Q: A phenylalanine on one strand of the target, fungal small nuclear ribonucleoprotein E, offers a binder both an aromatic ring and a backbone to hydrogen-bond with. How does this nanobody meet it?

Target: MSVIMAIARAEVKSPLNPSNMSGSAKVTKIMVQPINLIFRFLQQRSKVQIWLYEQTDIRIEGRIIGFDEFMSLVLDEAAEVTIKDGKRRELGRILLKGDNISLLRGE

Starting nanobody: QVKLEESGGGSVQTGGSLRLTCAASGRTSSINLYGWFRQAPGKEREFVSGIMIRSGITGYADSVKGRFTISRDNAKNTVDLQMNSLKPEDTAIYYCAARSASIFPTDPEDYIYWGQGTQVTVSS

Backbone model:
């Protein structure tokens, strides 16, 4: 079983008062700025570690050299690392689609 | 086929402000990303800021974050860089750049279209 956990978003209260037909007393959206973190790694050319949603026996390591609005990443010097024994398979430059990423961290 | 022209450069004292404008013309409908780069004497061209046209996602180099703001006007086909709290270290030629691909990189070699540059000089 994968120990990689999905990131949950917190929702703040639904509208409270039906006498206000414009619909909301207060809505607080979660201001998630993952782009800022990704961009910091991109600018610093930092090596990152990436865990995948559907494939828990490996992780991807590499340097972010670009990203898109769907959080897909272009990685350079990428490697597939087997979690059990740490074996590496070099991948070079790859595109990693954002919907496959469950966790991204710096080294 | 895409032409970029910078304007708004000049000389200013430390702490001052300047607003640069990049005007795009030609076949601009294919452009997805505009960026500002700068090159100080004796240094390599470096990323300053960029904006994805459709999503509005922006990025900033650490050295300018909080002081510079990039914005766009799709009706005028312009991208502006508001530069506040300028320092002598900001002295450089500033270039507008653009690319058609959807990936947001910071390496100058990944940008296809370039303006001629505009000089910004910040005196102490």
């Amino acid at each position: 079983m994968s120990v990689i956990m999905a990131i949950a978003r917190a929702e703040v209260k639904s509208p409270l008062n039906p006498s206000n037909m414009s619909g909301s007393a207060k809505v607080t959206k979660i201001m998630v700025q993952p782009i800022n973190l990704i961009f910091r790694f991109l600018q610093q050319r930092s090596k990152v570690q990436i865990w995948l949603y559907e494939q828990t026996d490996i992780r991807i390591e590499g340097r972010i050299i670009g990203f898109d609005e769907f959080m897909s990443l272009v990685l350079d010097e990428a490697a597939e690392v087997t979690i059990k024994d740490g074996k590496r398979r070099e991948l070079g430059r790859i595109l990693l689609k954002g919907d496959n990423i469950s966790l991204l961290r710096g080294e | 086929q895409v032409k970029l022209e910078e304007s708004g450069g000049g000389s200013v004292q430390t702490g001052g402000s300047l607003r640069l404008t990049c005007a795009a013309s030609g076949r601009t409908s294919s452009i997805n990303l505009y960026g500002w780069f700068r090159q100080a004497p004796g240094k390599e061209r470096e990323f300053v800021s960029g904006i994805m046209i459709r999503s509005g996602i922006t990025g900033y180099a650490d050295s300018v974050k909080g002081r510079f703001t990039i914005s766009r006007d799709n009706a005028k086909n312009t991208v502006d860089l508001q530069m506040n709290s300028l320092k002598p270290e900001d002295t450089a030629i500033y270039y507008c750049a653009a690319r058609s691909a959807s990936i947001f990189p910071t390496d100058p070699e990944d940008y296809i279209y370039w303006g001629q540059g505009t000089q910004v000089t910040v005196s102490s």

A: That residue is target Phe67, with each chain numbered sequentially rather than by an antibody scheme. Binder Phe104, in CDR3, forms a backbone-to-backbone hydrogen bond with it and rests against both it and Phe39 of the target's helix. CDR2 covers target Phe67, Asp68 and Glu69. All structures and binding outcomes here are computed, not measured.

Q: Does replacing binder Ser55 with Lys compromise recognition of the target?

A: Yes, predicted recognition is severely compromised relative to the starting design, our reference. Ser55 in CDR2 lies against target Glu69, and the mutant has no reliable docked arrangement. Lysine beside glutamate looks attractive, but the long side chain may not fit where serine does.

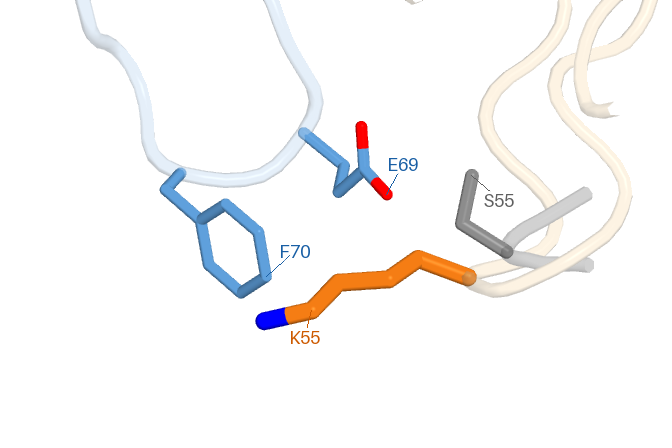
Ser55 to Lys beside target Glu69 and Phe70, with the old side chain gray, the new one orange and target residues blue. Throughout, dashed lines are the polar contacts of just the one model drawn; the text counts only contacts that most of the models share.

Q: Give me a call on Gly59 to His with Thr106 to Ile: keep, cut, or indifferent?

A: Cut; predicted binding worsens sharply. In the reference, framework Gly59 grazes target Phe39, while Thr106 in CDR3 sits against target Phe39 and Leu42. The mutant cannot be placed with confidence. Histidine might crowd the helix, but this pair alone cannot show which replacement is responsible.

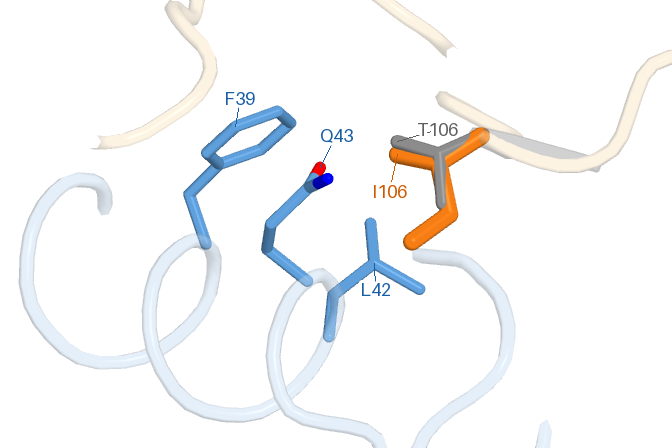
Thr106 to Ile, overlaid on the reference pose, with target Phe39, Leu42 and Gln43.

Q: How's binding affected by Met52 to Lys?

A: Very negatively, in the prediction. Met52 in CDR2 lies along target Phe67, Asp68 and Glu69, and with lysine no dependable complex emerges. Despite the acidic neighbours, a charge may be costly in a partly covered spot.

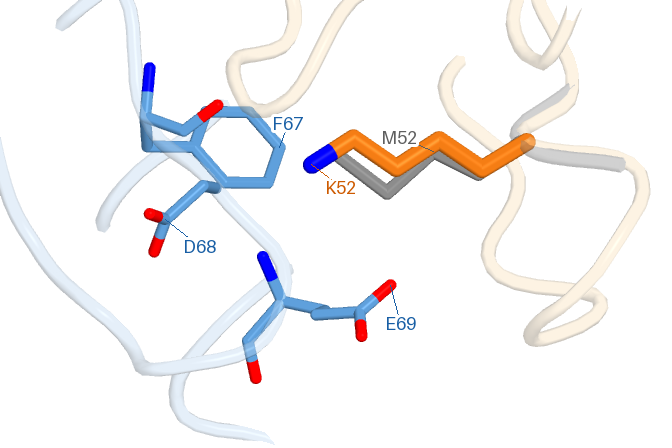
Met52 to Lys, overlaid on the reference pose, with target Phe67, Asp68 and Glu69.

Q: In what direction, if any, would Ile103 to Lys move binding?

A: Steeply downward, as modelled. Ile103 in CDR3 nestles against target Gly66, Phe67, Asp68 and Val74, all on strands. The mutant finds no convincing position, probably because this largely nonpolar patch cannot compensate lysine for the water it must shed.

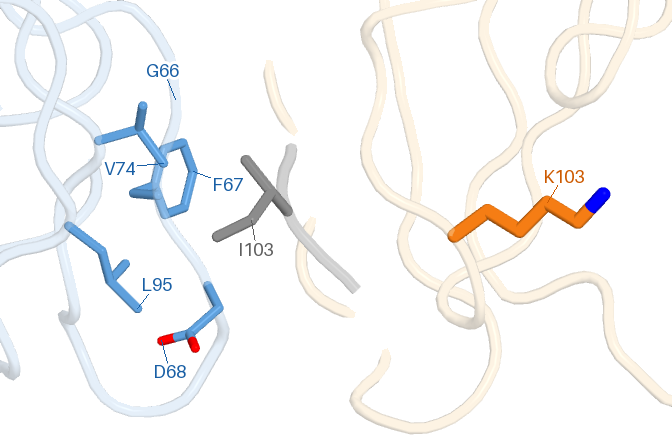
Ile103 to Lys, overlaid on the reference pose, with target Gly66, Phe67, Asp68 and Val74.

Q: Does Ser102 to Asp compromise recognition?

A: Yes, predicted recognition is compromised. Ser102 in CDR3 only brushes target Phe67 and Asp68, yet the mutant's placement is uncertain. Repulsion between the new carboxylate and target Asp68 is a plausible cause.

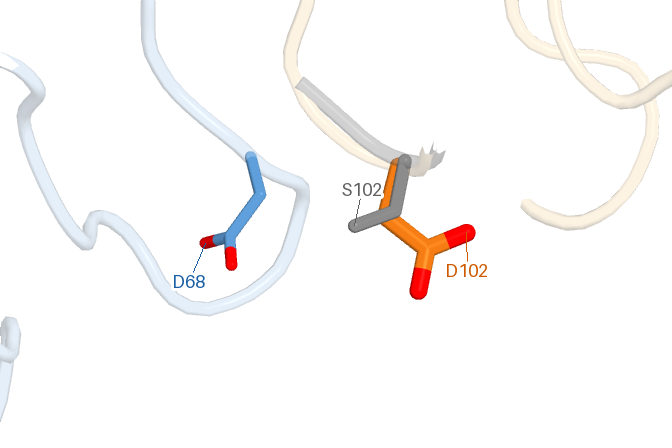
Ser102 to Asp, overlaid on the reference pose, with target Asp68.

Q: What's the call on Thr106 to Ile alone: keep, cut, or indifferent?

A: Keep; predicted binding improves, and this becomes the reference. Ile106 retains the contacts with target Phe39 and Leu42 and reaches Gln43, while binder Asp107 gains a salt bridge to target Arg45. A larger side chain without the hydroxyl seems to suit this greasy helix face. The result also points to His59 as the likely trouble in the earlier pair.

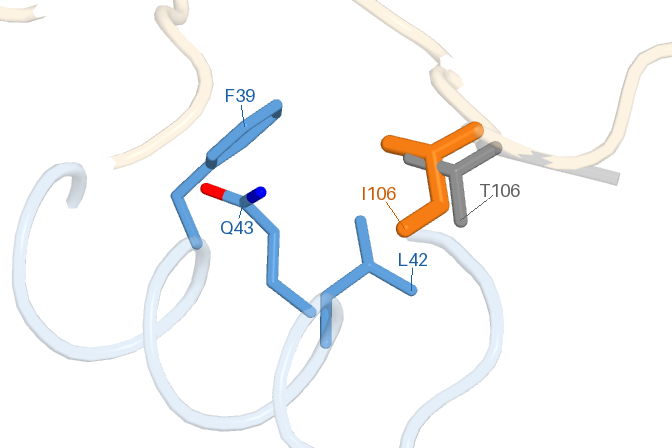
Thr106 to Ile with target Phe39, Leu42 and Gln43.

Q: How's binding affected by Phe104 to Leu?

A: Negatively, with a large predicted loss. Phe104 touches target Phe39 and Phe67 and hydrogen-bonds to the latter's backbone, whereas the mutant has no trustworthy placement. Leucine is hydrophobic and has the same backbone groups, so the ring's size and flat shape probably matter.

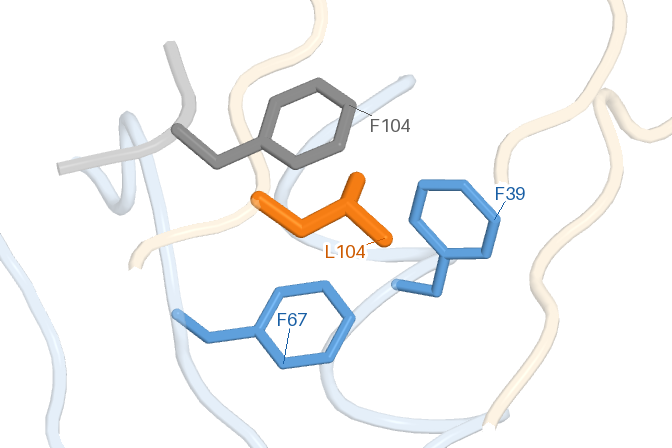
Phe104 to Leu with target Phe39 and Phe67.

Q: Which way, if any, would Phe104 to Gly with Pro105 to Leu move binding?

A: Far downward, by prediction. Glycine removes the ring that meets target Phe39 and Phe67, and leucine replaces a proline that skims target Ile65 and Gly66. No clear binding arrangement remains. Lost packing and a floppier CDR3 could both contribute, but the two replacements cannot be separated here.

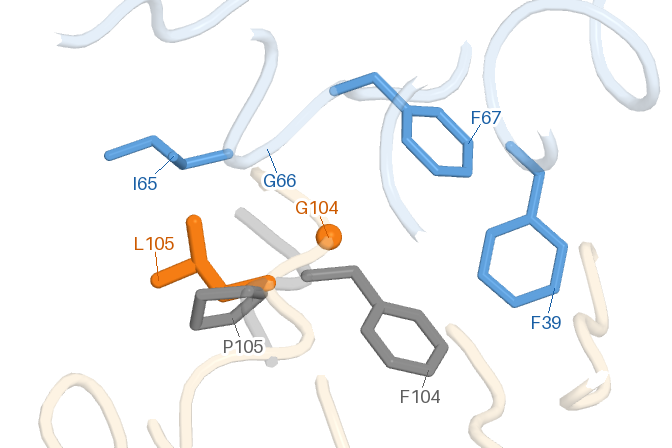
Phe104 to Gly and Pro105 to Leu with target Phe39, Ile65, Gly66 and Phe67.

Q: Does Asp107 to Trp compromise recognition?

A: Yes, modelled recognition is weaker. Asp107 in CDR3 forms a salt bridge with Arg45 in a target loop, and tryptophan instead leans against that arginine. The added surface apparently does not make up for the lost charge pair.

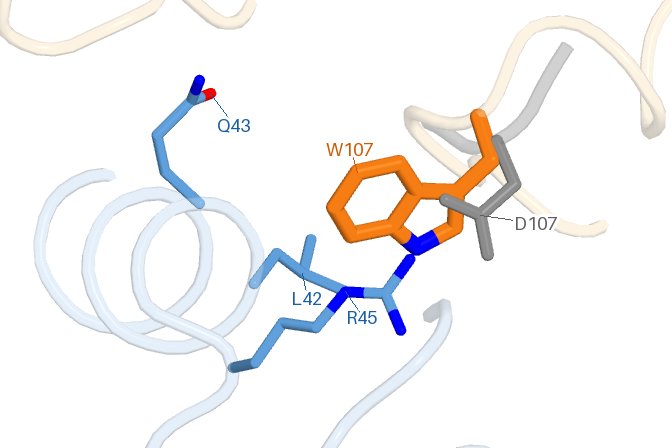
Asp107 to Trp with target Leu42, Gln43 and Arg45.

Q: Give me a call on Ile103 to Val: keep, cut, or indifferent?

A: Cut; computed binding worsens, though less drastically than with lysine. Valine still meets target Gly66, Phe67 and Val74 but loses Asp68. Being one carbon smaller, it probably fills the patch less completely.

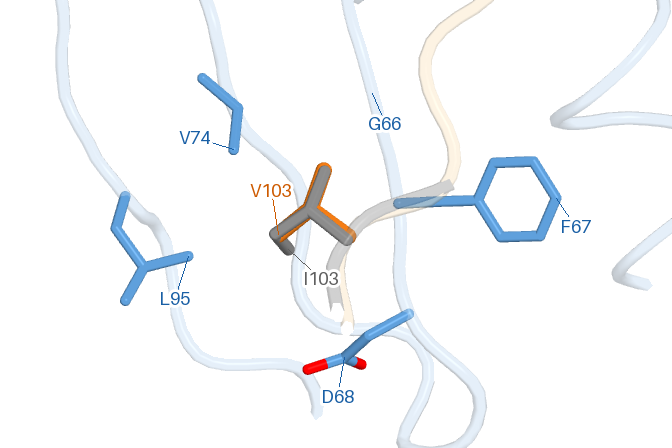
Ile103 to Val with target Gly66, Phe67, Asp68 and Val74.

Q: How's binding affected by Ile57 to Asp?

A: Negatively, and the predicted drop is large. In the reference, Ile57 of CDR2 contacts target Ile35 and Glu69, while the mutant does not dock reliably. Aspartate presumably gives up nonpolar contact and brings a negative charge too near the glutamate.

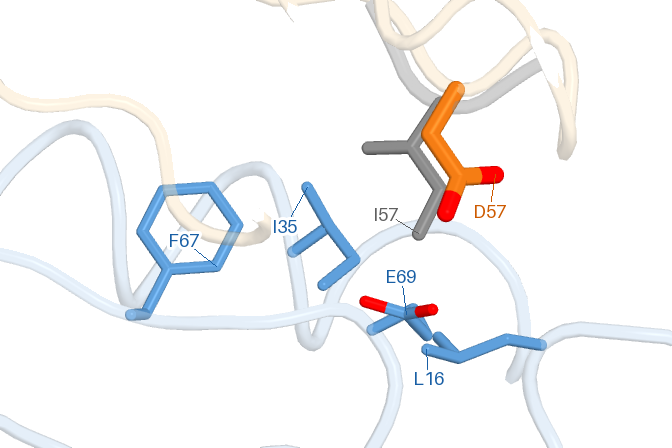
Ile57 to Asp, overlaid on the reference pose, with target Leu16, Ile35, Phe67 and Glu69.

Q: In what direction, if any, would Met52 to Tyr with Phe104 to Ile move binding?

A: Sharply downward, as computed. Met52 touches target Asp68 in the current reference, and Phe104 spans target Phe39 and Phe67. The mutant's position is unresolved. Given the leucine result, losing the ring at 104 could be enough, so tyrosine's own effect is unknown.

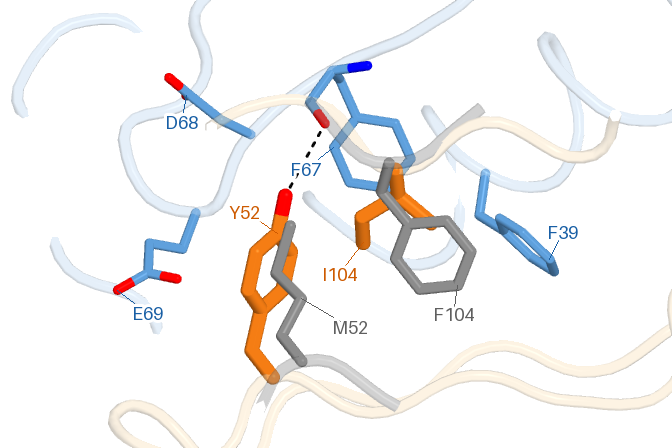
Met52 to Tyr and Phe104 to Ile with target Phe39, Phe67, Asp68 and Glu69.

Q: Does Phe104 to Asn compromise recognition?

A: Yes, predicted recognition suffers badly. The contacts with target Phe39 and Phe67 give way to an uncertain complex. Asparagine could in principle keep the backbone hydrogen bond, but a small polar amide is probably a poor partner for two aromatic rings.

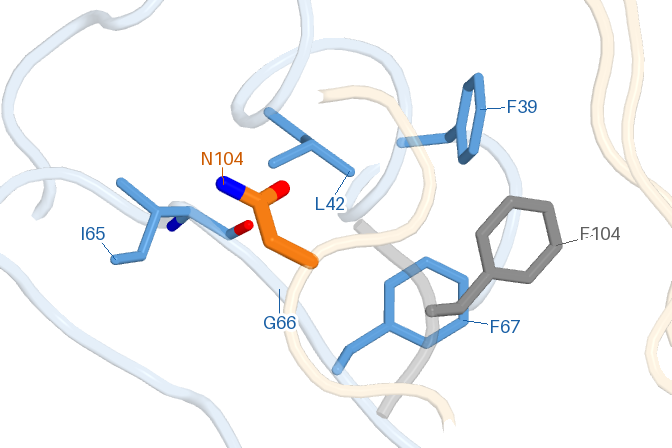
Phe104 to Asn, overlaid on the reference pose, with target Phe39, Leu42 and Phe67.

Q: Phe104 to Arg with Ile106 to Leu: keep, cut, or indifferent?

A: Cut; expected binding worsens greatly. In the reference these two residues cover target Phe39, Leu42, Gln43 and Phe67, and the mutant has no well-defined fit. A charge in place of the ring is the likelier cause, judging by the other replacements at 104, but Leu106 has no separate test.

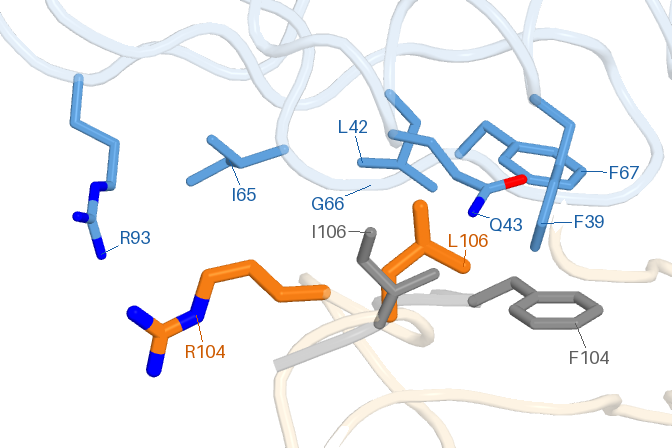
Phe104 to Arg and Ile106 to Leu, overlaid on the reference pose, with target Phe39, Leu42, Gln43 and Phe67.

Q: How's binding affected by Ala101 to Glu?

A: Positively, in the prediction, so Glu101 joins Ile106 in the reference. Neither alanine nor glutamate at this CDR3 position makes a persistent contact with the target, so the contacts do not explain the gain.

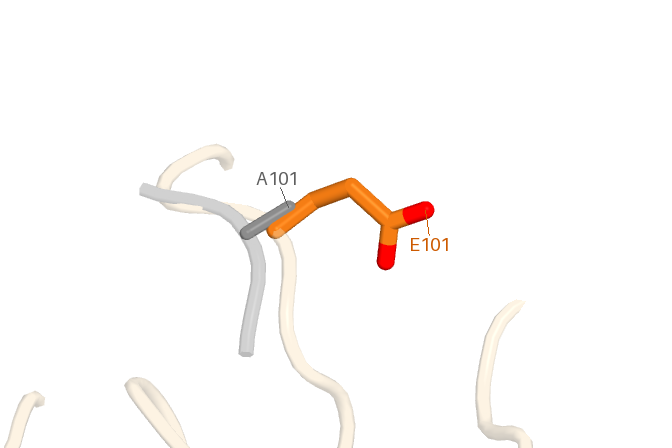
Ala101 to Glu, with no target residue near enough to be drawn.

Q: In what direction, if any, would Asn32 to Lys with Pro105 to Val move binding?

A: Upward, as modelled, and both enter the reference. Position 32 in CDR1 has no lasting target contact before or after, and Val105 skims target Ile65 and Gly66 as proline does. Elsewhere, binder Met52 loses contact with target Phe67 and Asp68, and binder Asp62 loses a backbone hydrogen bond to target Gln43. None of that accounts for the improvement, and neither replacement can be credited alone.

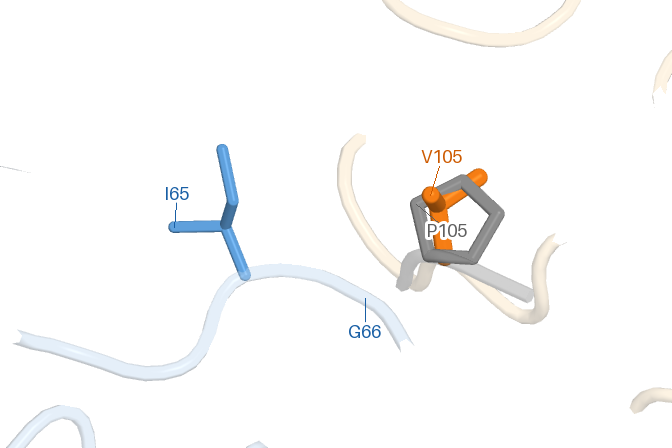
Pro105 to Val with target Ile65 and Gly66.

Q: Which design comes out best overall?

A: The one carrying Asn32 to Lys, Ala101 to Glu, Pro105 to Val and Thr106 to Ile. Its predicted binding is far better than the starting design's, and its interface is modelled with confidence.

Final nanobody: QVKLEESGGGSVQTGGSLRLTCAASGRTSSIKLYGWFRQAPGKEREFVSGIMIRSGITGYADSVKGRFTISRDNAKNTVDLQMNSLKPEDTAIYYCAARSESIFVIDPEDYIYWGQGTQVTVSS

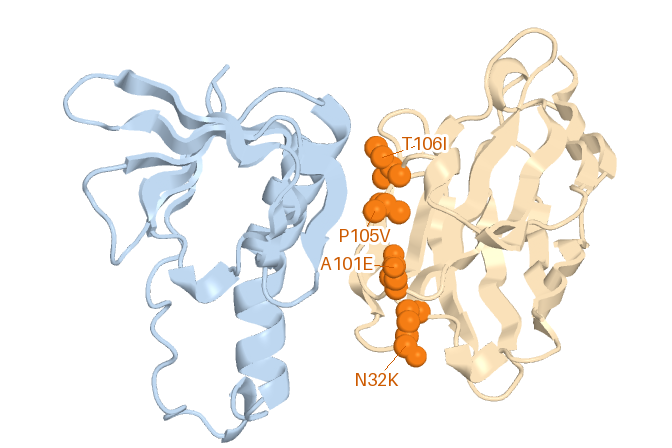
The whole final complex, with the target pale blue, the binder pale orange and side chains that differ from the start as orange spheres.

Q: So what does this target want from a binder?

A: The predictions favor a hydrophobic CDR3 spanning the target's strands and helix. Binder Phe104 supplies a ring against target Phe39 and Phe67, plus the backbone hydrogen bond, and every mutant lacking it fares far worse. Binder position 103 prefers isoleucine to valine or lysine against target Gly66, Phe67 and Val74. Position 106 prefers isoleucine to threonine, and in the final design it meets target Leu42 and Gln43.

Around that core, binder Phe47 rests on target Phe39, binder Tyr60 makes a backbone hydrogen bond to target Gln43, and binder Ser55 and Ile57 lie against target Glu69. The predictions also favor aspartate over tryptophan at binder position 107, along with Glu101 and the Lys32 and Val105 pair, whose benefits are unexplained. They disfavor lysine at binder positions 52 and 55, aspartate at 57 and 102, and probably histidine at 59. A nearby acidic residue on the target is not reason enough to add a positive charge.